Sequence changes at the interface of a 63-residue minibinder and a staphylococcal IrrE N-terminal-like domain-containing protein

Target, IrrE N-terminal-like domain-containing protein (Staphylococcus): MNIEGKVNNLVNELTENDIEFSVDGISSYLGIFVMYNEHISCYLEYRNHSFIYIKKDDPRKMWEDFTHELGHYLLHDTDQRTTNNMMNYKQENEANKFSLLFRMPQQIIESYELFSEQDLMTFFNEMRSAARQRLTLLYNHYCATSSVS

Binder, starting design: MSLIEELEDLDSDGLIEIIEYLLDEFIAKYEEGDEEEEEKLSFFAAEAIKFYLKHNKSHIKLR

The two are predicted to dock like this:
């Protein structure tokens, strides 16, 4: 299942269970420890526990960091001690893509007809650069699925 | 004595040992409900993780 599919499945699951789309709502539902700190955002697993460290910052940045690390929780089951730099780069790109898609989910964009940069920025509290990138991915998806039969 | 100063000289194996120790203690204190000790242990673990992850790594799976 691709990253889009994994995002859509999680969004559907959270919606069906009436889970608030927030750090606290999601982490409580998934059983993830969230640790606010002054230094670093990261994801780790230890003794069957999942931890997301979030560097204290403004709320938008912390939400972006949380969803990036949530991407690692869902997508990546490799020990970084045994991976190479090329694999780590790929996993970071995948977590970035997960974060962008999860912060602005396709189902919500379509349901509220949020098809401009300003719509995304206002509804999701996102910066213009993120909204622009999201629309590019969304329109590429539409083009790929609207190929002539 | 600052934990930061001690961490600067550790290699990756030493840093992993420290992280594992601190997370074991965190889990124990979480189960006891000792929120003050939880916060201290989380702070020190973040320091060790920062030194370990200084090159492009953003996640770890430990035993």
């Amino acid at each position: 299942m691709n990253i889009e599919g994994k995002v859509n499945n999680l969004v559907n699951e959270l919606t069906e269970n009436d889970i608030e789309f927030s750090v606290d709502g999601i982490s409580s539902y998934l059983g993830i420890f969230v640790m606010y700190n002054e230094h670093i955002s990261c994801y780790l697993e230890y003794r069957n526990h999942s931890f997301i460290y979030i560097k204290k910052d403004d709320p938008r940045k912390m939400w972006e960091d949380f969803t990036h690390e949530l991407g690692h929780y869902l997508l990546h089951d490799t020990d970084q001690r045994t991976t190479n730099n090329m694999m780590n780069y790929k996993q970071e790109n995948e977590a970035n893509k997960f974060s962008l898609l999860f912060r602005m989910p396709q189902q919500i964009i379509e349901s509220y007809e949020l098809f401009s940069e300003q719509d995304l920025m206002t509804f999701f509290n996102e910066m213009r650069s993120a909204a622009r990138q999201r629309l590019t991915l969304l329109y590429n998806h539409y083009c790929a699925t609207s190929s002539v039969s | 004595m600052s934990l930061i100063e001690e961490l600067e000289d550790l290699d990756s194996d030493g840093l992993i040992e420290i992280i594992e120790y601190l997370l074991d203690e965190f889990i124990a204190k979480y189960e006891e409900g000792d929120e003050e000790e939880e916060e201290k242990l989380s702070f020190f673990a973040a320091e060790a993780i920062k030194f370990y992850l200084k090159h492009n790594k953003s996640h770890i799976k430990l035993r």

The site on the target is mainly a sheet surface. Its strands present Phe33, Val34, Met35, Asn37, Cys42, Tyr43, Leu44, Glu45, Tyr46, His49, Phe51 and Tyr53, a largely hydrophobic and aromatic group. Arg47, His39 and Ile40 lie in loops, as do Asp77, Thr78 and Thr83, while His72, Asn88, Gln91 and Glu92 come from helices.

In the starting design, the binder's helix 2 (Glu20 to Tyr30) and helix 3 (Ser42 to Leu53) cover the strands, and its C-terminal loop (from Ser58) runs past the target's Tyr43 to Tyr46 towards the helices. Structures and effects alike are computed, not measured: each effect is read from how favorably a structure prediction model rates the modelled interface.

Each variant below is compared with the incumbent, the best design up to that point.

1. This variant has glutamate in place of Asn56 and valine in place of His59, both in the binder's C-terminal loop. Predicted affinity is essentially unchanged, and the incumbent stays. His59 lies against the target's Tyr43 and His72 and hydrogen-bonds to His72 and Gln91; Val59 keeps only the His72 contact. Asn56 merely grazes the target's Asn88, and Glu56 has no lasting contact. New contacts from binder residues Ile60 and Lys61, to the target's Leu44 and Glu45, may offset the lost polar ones.

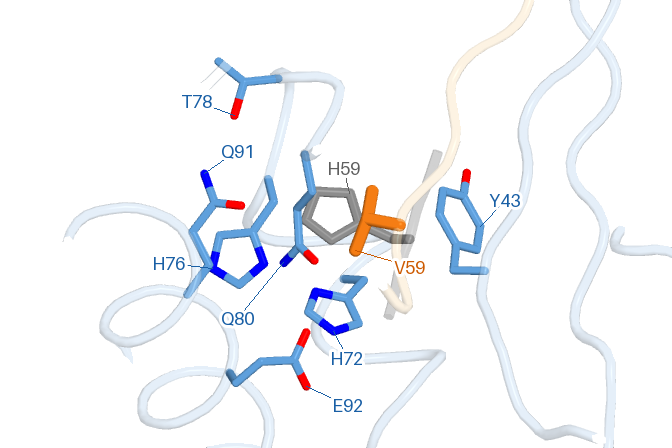
Close-up of valine (orange) in place of His59 (gray), with target residues including Tyr43, His72, Gln91 and Glu92 in blue. The close-ups each come from a single predicted structure, whose polar contacts are dashed; the discussion ignores those that don't recur across predictions.

2. Arginine in place of Glu20, in helix 2, is combined with glycine in place of Ser58, in the loop. The incumbent stays, since predicted affinity is level. Residue 20 still rests on the target's Tyr46 but gives up its backbone hydrogen bond there. Ser58 loses its hydrogen bond to the target's Glu92, while the backbone of Gly58 bonds to Gln80. One polar contact plausibly makes up for the other.

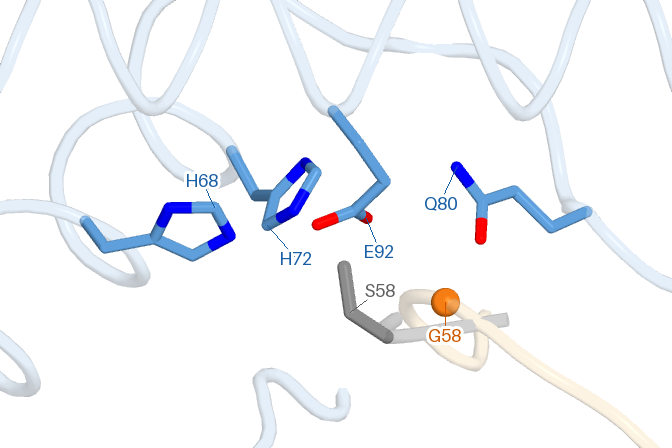
Close-up of glycine in place of Ser58, with the target's His68, His72, Gln80 and Glu92.

3. The substitutions are phenylalanine in place of Lys57 and lysine in place of Arg63, both in the loop. No real difference in predicted affinity results, and neither is kept. Lys57 brushes the target's Gln80 and Asn88, and Phe57 only Gln80; residue 63 touches Arg47 lightly before and after. Side chains with so little contact probably have little to gain or lose.

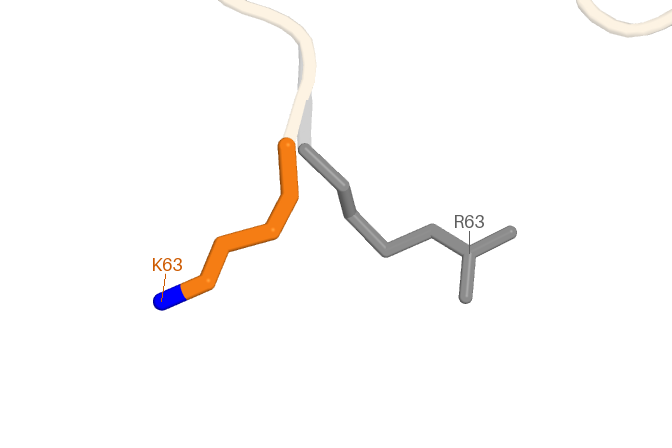
Close-up of lysine in place of Arg63, where no target residue is close enough to be drawn.

4. Here tyrosine in place of Lys50, in helix 3, joins arginine in place of Lys61 and asparagine in place of Arg63 in the loop. Predicted affinity is higher, and all three substitutions enter the incumbent. Lys50 lies against the target's His39; Tyr50 covers both His39 and Ile40. Arg61 exchanges the target's Thr78 and Asp79 for Arg81, and Asn63 grazes Tyr46. Tyrosine's broad aromatic surface probably suits the His39 and Ile40 patch, but the modelled complex also shifts and the three changes are not separated.

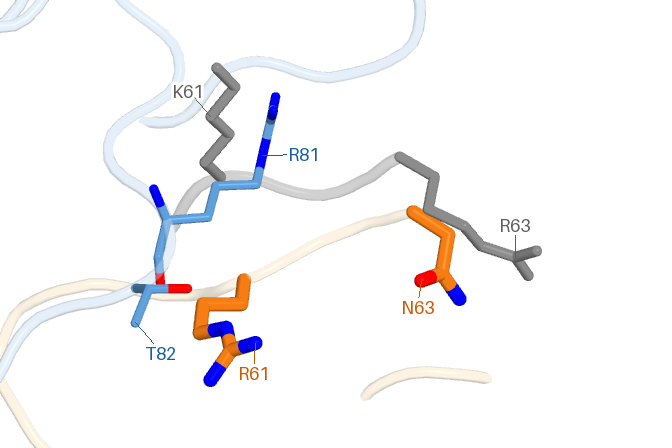
Close-up of arginine in place of Lys61 and asparagine in place of Arg63, the old binder laid onto the new pose, with the target's Arg81 and Thr82.

5. Isoleucine in place of Lys57 and methionine in place of Ser58 alter neighboring loop positions. Predicted affinity is lower, so the incumbent is retained. Neither position has a lasting target contact before or after. The complex shifts, the binder's Leu23 gains the target's Leu44, and Arg61 loses Arg81. These contacts do not clearly explain the decline.

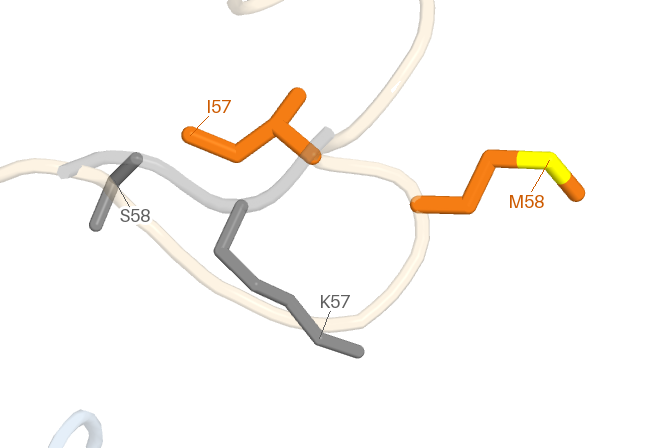
Close-up of methionine in place of Ser58 and isoleucine in place of Lys57, the old binder laid onto the new pose, with no target residue close enough to be drawn.

6. In this variant histidine takes the place of Tyr50 in helix 3, and valine the place of Leu62 in the loop. The incumbent stands, as predicted affinity is lower. His50 keeps the target's His39 but loses Ile40, while Val62 still rests on Tyr46. Arg61 also loses Arg81. Histidine is smaller and more polar than tyrosine, which may leave this patch less well covered, though the share due to Val62 is unknown.

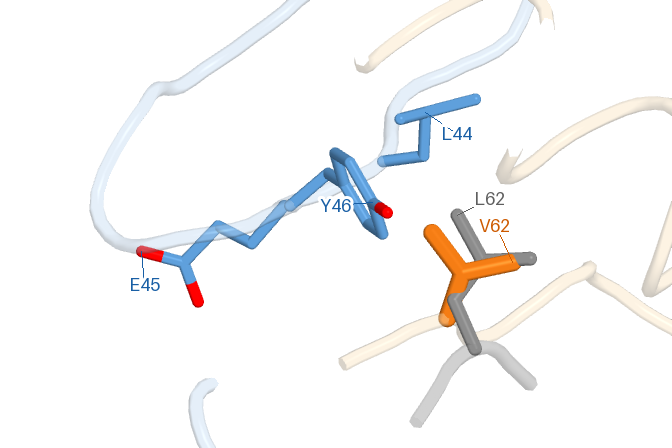
Close-up of valine in place of Leu62, with the target's Leu44, Glu45 and Tyr46.

7. Alanine in place of Glu20 and proline in place of Ile27 change helix 2, and lysine in place of Ala46 changes helix 3. Predicted affinity is much lower, and nothing is carried forward. In the incumbent, Glu20 meets the target's Tyr46, Ile27 lies on His49 and Phe51, and Ala46 sits against Asn37 and Tyr53. For the variant the model offers no placement reliable enough to compare. Proline commonly disrupts helices and may contribute, but the three effects cannot be divided.

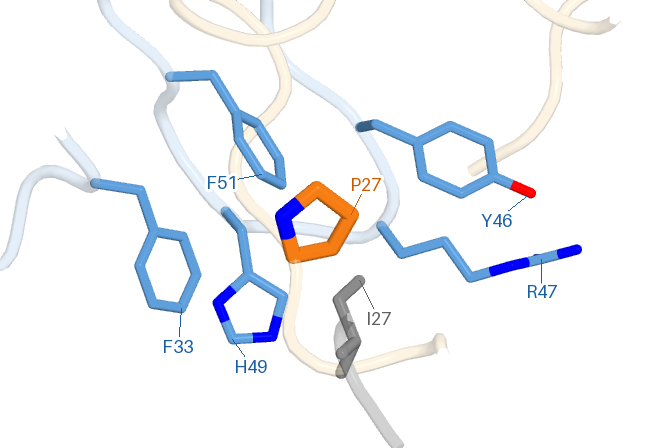
Close-up of proline in place of Ile27, the variant laid onto the earlier design's pose, with target residues including Phe33, Tyr46, His49 and Phe51.

8. Four substitutions come together: alanine in place of Asp24, arginine in place of Ala46, glutamine in place of Tyr50 and threonine in place of Arg61. With predicted affinity much lower, the incumbent is unchanged. Asp24 forms a salt bridge with the target's Arg47 and a hydrogen bond to Tyr46, Ala46 adjoins Asn37 and Tyr53, Tyr50 covers His39 and Ile40, and Arg61 lies on Arg81. The variant's own placement is too uncertain to read. Removing Asp24's negative charge would forfeit the salt bridge, one plausible factor among four.

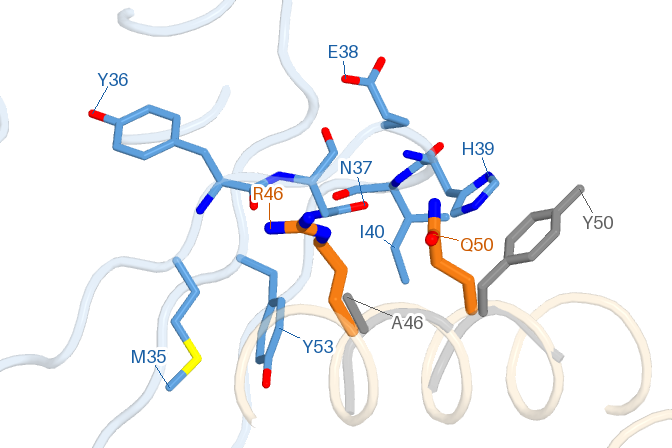
Close-up of glutamine in place of Tyr50 and arginine in place of Ala46, the variant laid onto the earlier design's pose, with target residues including Asn37, His39, Ile40 and Tyr53.

9. Lysine in place of Glu20, in helix 2, accompanies arginine in place of His59, in the loop. Predicted affinity is higher, and both become part of the incumbent. Lys20 keeps its contact with the target's Tyr46 without the backbone hydrogen bond. His59, by now only skimming Asn88, Gln91 and Glu92, gives way to Arg59, which lies on His72 and hydrogen-bonds to Gln91. Asp24 gains contact with Arg47, and the side chain of Asn63 bonds to Arg47's backbone; Tyr50 loses Ile40 and Arg61 loses Arg81. A positive side chain at 59 plausibly suits surroundings that include the acidic Glu92, though Lys20 may share the credit.

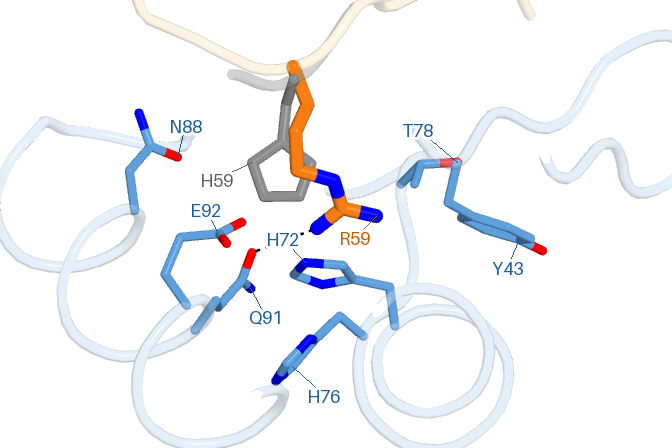
Close-up of arginine in place of His59, with target residues including His72, Asn88, Gln91 and Glu92.

10. Leucine in place of Ile27 and glycine in place of Ala46 alter one position in each main helix. Both are carried forward: predicted affinity is higher. Leu27 lies on the target's Phe33 and His49, where Ile27 met His49 and Phe51. Gly46 gives up Ala46's contacts with Asn37 and Tyr53 but forms a backbone hydrogen bond to Tyr53, as does the backbone of Ser42. Tyr50 regains Ile40. The smaller residue at 46 may ease the approach to Tyr53, but the contribution of Leu27 is not isolated.

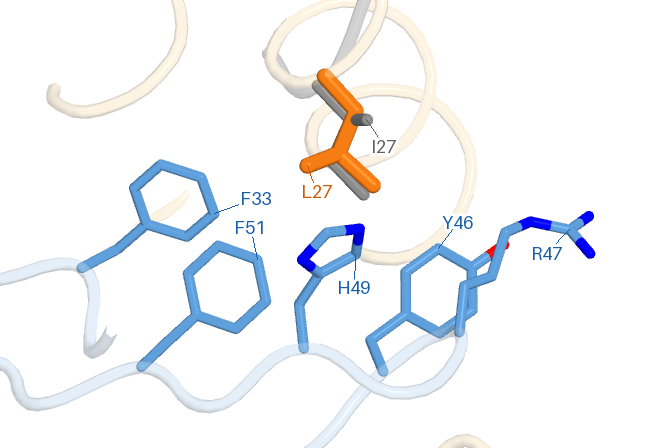
Close-up of leucine in place of Ile27, with the target's Phe33, Tyr46, Arg47, His49 and Phe51.

11. The substitutions are methionine in place of Leu10, in a loop, and three in helix 3: histidine in place of Glu39, leucine in place of Ser42 and alanine in place of Ile49. Predicted affinity is higher again, so the incumbent takes up all four. Leu42 reaches the target's Met35, Phe51 and Tyr53, where Ser42 met only Met35 by its side chain; the backbone bond to Tyr53 remains. His39 of the binder now touches Met35. Ala49 barely reaches Cys42 and Leu44, Phe26 loses Met35, Leu27 gains Arg47, and residue 10 has no lasting contact. The larger hydrophobic side chain at 42 is a likely contributor, not a proven one.

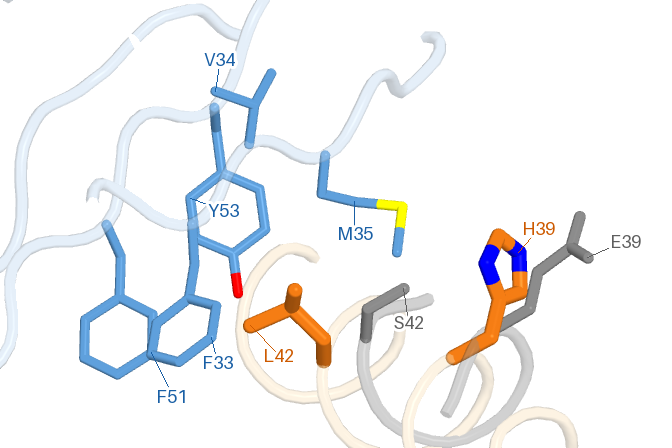
Close-up of leucine in place of Ser42 and histidine in place of Glu39, with the target's Phe33, Val34, Met35, Phe51 and Tyr53.

12. Glutamate replaces both Ser58 and Asn63 in the binder's loop. Predicted affinity is about the same, and the incumbent stays. Glu63 rests on the target's Tyr46, and its side chain hydrogen-bonds to the backbone of Arg47, where Asn63 has only slight contacts. Glu58 grazes Thr83 and Asn88, and the backbone of Lys57 bonds to Asn88. Why these added contacts bring no gain is not evident from the model.

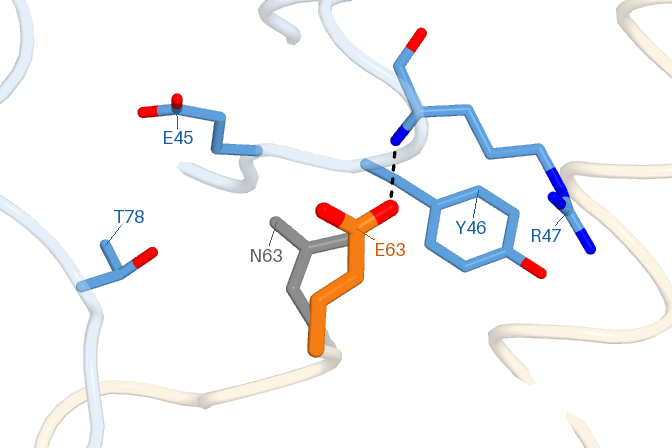
Close-up of glutamate in place of Asn63, with the target's Glu45, Tyr46, Arg47 and Thr78.

13. Three helix 3 residues change: phenylalanine in place of Leu42, leucine in place of Glu47 and methionine in place of Leu53. The result is a tie in predicted affinity, and the incumbent is kept. Phe42 adds the target's Phe33 and Val34 to the contacts of Leu42. Leu47 still lies on His39 but loses Glu47's hydrogen bond, and Met53 keeps Ile40 and Cys42. Elsewhere the binder's Phe43 gains Met35, Arg59 bonds to His72 and Arg61 meets Thr83, while Leu27 loses Arg47. Wider hydrophobic contact may be balanced by the lost polar one.

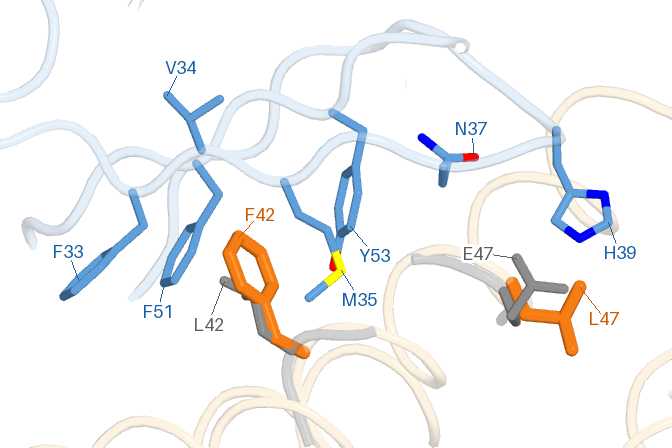
Close-up of phenylalanine in place of Leu42 and leucine in place of Glu47, with target residues including Phe33, Met35, His39 and Tyr53.

14. Methionine in place of Arg59 and tyrosine in place of Arg61 remove two positive charges from the loop. Predicted affinity is lower, and the incumbent remains. Arg59 lies on the target's His72, whereas Met59 just brushes Glu92; Arg61 gives up a hydrogen bond to Thr83, and Tyr61 rests on Arg81. A new backbone pairing of Leu62 with Glu45 does not prevent the drop. Losing positive charge near Glu92 may matter, but the two changes are not separated.

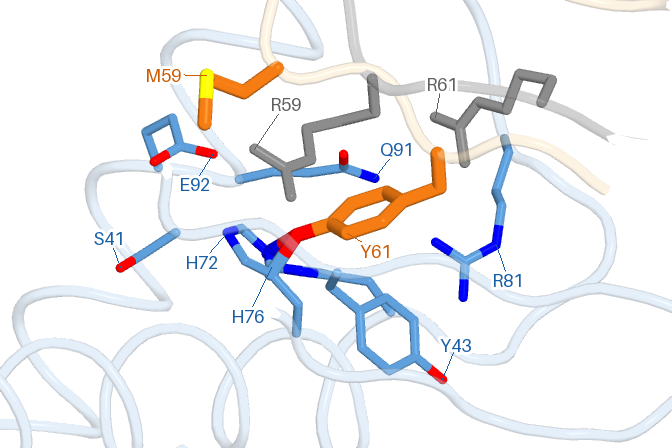
Close-up of methionine in place of Arg59 and tyrosine in place of Arg61, with target residues including Tyr43, His72, Arg81 and Glu92.

15. Tryptophan in place of Leu23, in helix 2, is paired with valine in place of Leu62, in the loop. Neither is retained, because predicted affinity is much lower. Trp23 keeps the target's Tyr46 and Phe51, adds Leu44 and hydrogen-bonds to Tyr53, yet Val62 loses its hold on Tyr46. Tryptophan's bulk may be poorly accommodated despite its extra contacts; the contacts alone do not account for so large a fall.

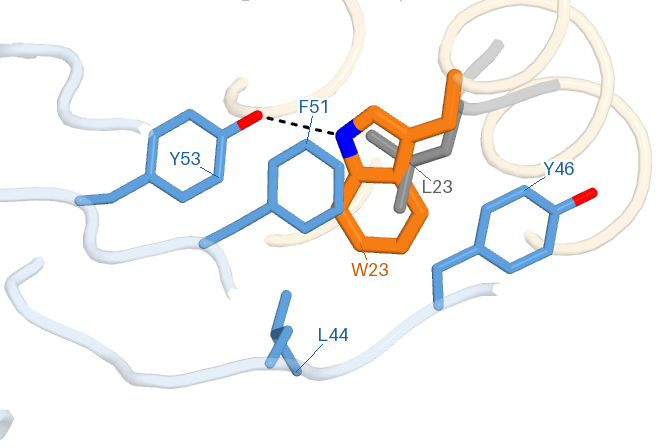
Close-up of tryptophan in place of Leu23, with the target's Leu44, Tyr46, Phe51 and Tyr53.

16. Valine in place of Phe26, in helix 2, comes with isoleucine in place of Leu62, in the loop. Predicted affinity is lower, leaving the incumbent as it was. Phe26 lies firmly on the target's Phe33 and Phe51; Val26 only skims them. Ile62 keeps Tyr46 and gains backbone pairing with Glu45, while Ala49 meets Leu44 and Arg61 forms a salt bridge with Glu45. The smaller, non-aromatic side chain at 26 probably weakens the modelled aromatic cluster.

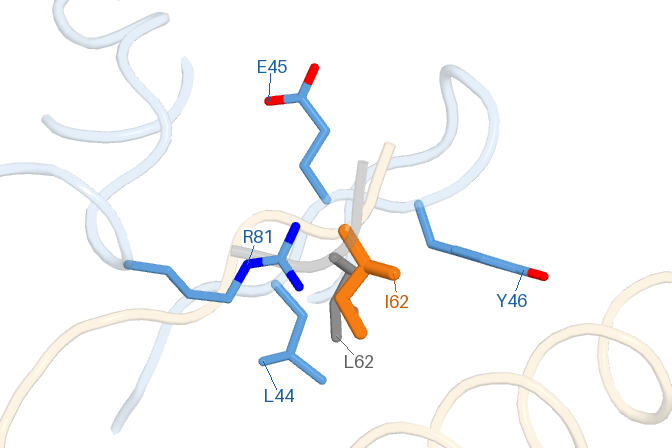
Close-up of isoleucine in place of Leu62, with the target's Leu44, Glu45, Tyr46 and Arg81.

17. Phenylalanine in place of Ala45, in helix 3, is combined with lysine in place of both Arg61 and Leu62 in the loop. Predicted affinity is much lower, and the incumbent is not altered. There, Ala45 lightly touches the target's Tyr53, Arg61 hydrogen-bonds to Thr83 and Leu62 rests on Tyr46. No dependable arrangement emerges for the variant, so new contacts cannot be judged. A charged lysine is a plausible mismatch where Leu62 makes hydrophobic contact, but it is one change of three.

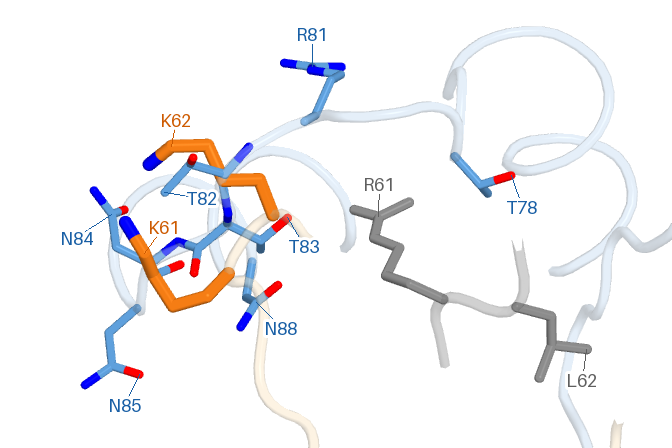
Close-up of lysine in place of Arg61 and Leu62, the variant laid onto the earlier design's pose, with target residues including Thr78, Arg81, Thr83 and Asn88.

18. This variant carries asparagine in place of Tyr50, in helix 3, and threonine in place of Arg59, in the loop. Predicted affinity is lower, and both substitutions are set aside. Asn50 still meets the target's His39 and Ile40. Thr59 lies on Tyr43 and His72, and its backbone bonds to Gln80. Leu23, Ser58 and Ile60 also gain contacts, with Leu44, Glu92 and Tyr43 respectively, while Leu27 loses Arg47. The contact count does not explain the decline; losing Tyr50's aromatic ring and Arg59's charge may.

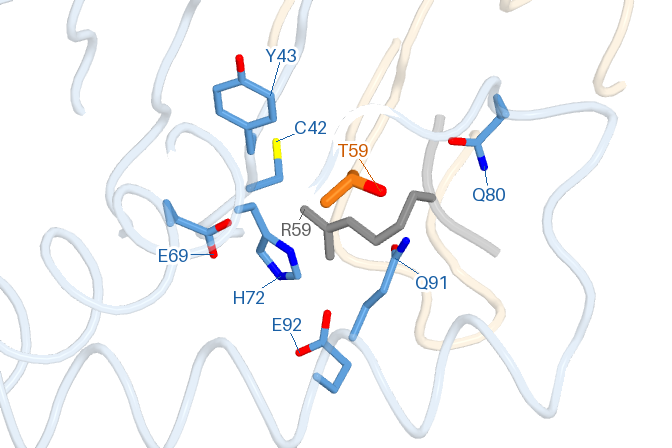
Close-up of threonine in place of Arg59, with target residues including Tyr43, His72, Gln80 and Glu92.

The best design overall is the incumbent established in paragraph 11, which carries the substitutions kept from paragraphs 4, 9, 10 and 11. Its predicted affinity is much higher than that of the starting design, and its modelled interface is well defined.

Final design: MSLIEELEDMDSDGLIEIIKYLLDEFLAKYEEGDEEEEHKLLFFAGEAAYFYLKHNKSRIRLN

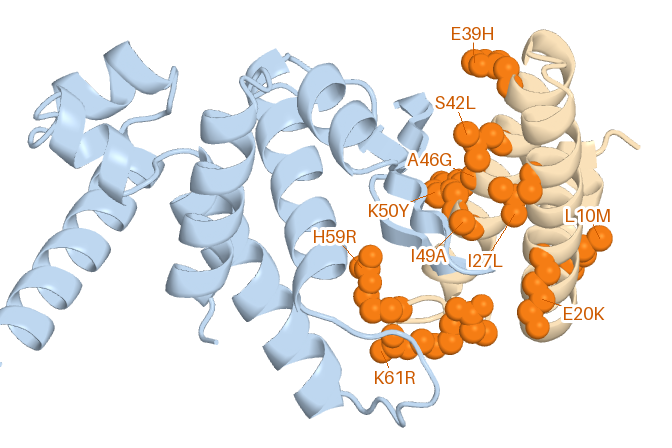
The whole final complex, target in pale blue and binder in pale orange, with the side chains that differ from the start as orange spheres.

The predictions favor a binder that meets this target's strands with fitted hydrophobic side chains. In helix 2, leucine at 23 and phenylalanine at 26 serve the target's Tyr46, Phe51 and Phe33; tryptophan at 23 and valine at 26 both appear in variants that decline. Leucine at 27 is favored, and proline there is best avoided. Asp24 is worth keeping for its modelled salt bridge with the target's Arg47, although its removal was tried only alongside other changes.

In helix 3, position 42 favors leucine, with phenylalanine equally acceptable, against Met35, Phe51 and Tyr53. Position 46 favors glycine beside Tyr53, while lysine and arginine accompany large losses. Tyrosine at 50 suits His39 and Ile40 better than the smaller polar residues tried.

In the loop, arginine at 59 fits the surroundings of His72, Gln91 and Glu92, and leucine at 62 fits Tyr46. Every replacement of Leu62 coincides with a decline, but never alone. Arg61 shows the same pattern, with the same doubt. Positions 57, 58 and 63 tolerate several changes, though isoleucine at 57 with methionine at 58 is unfavorable. Because nearly every variant combines substitutions, these preferences are guides to test singly, not settled rules.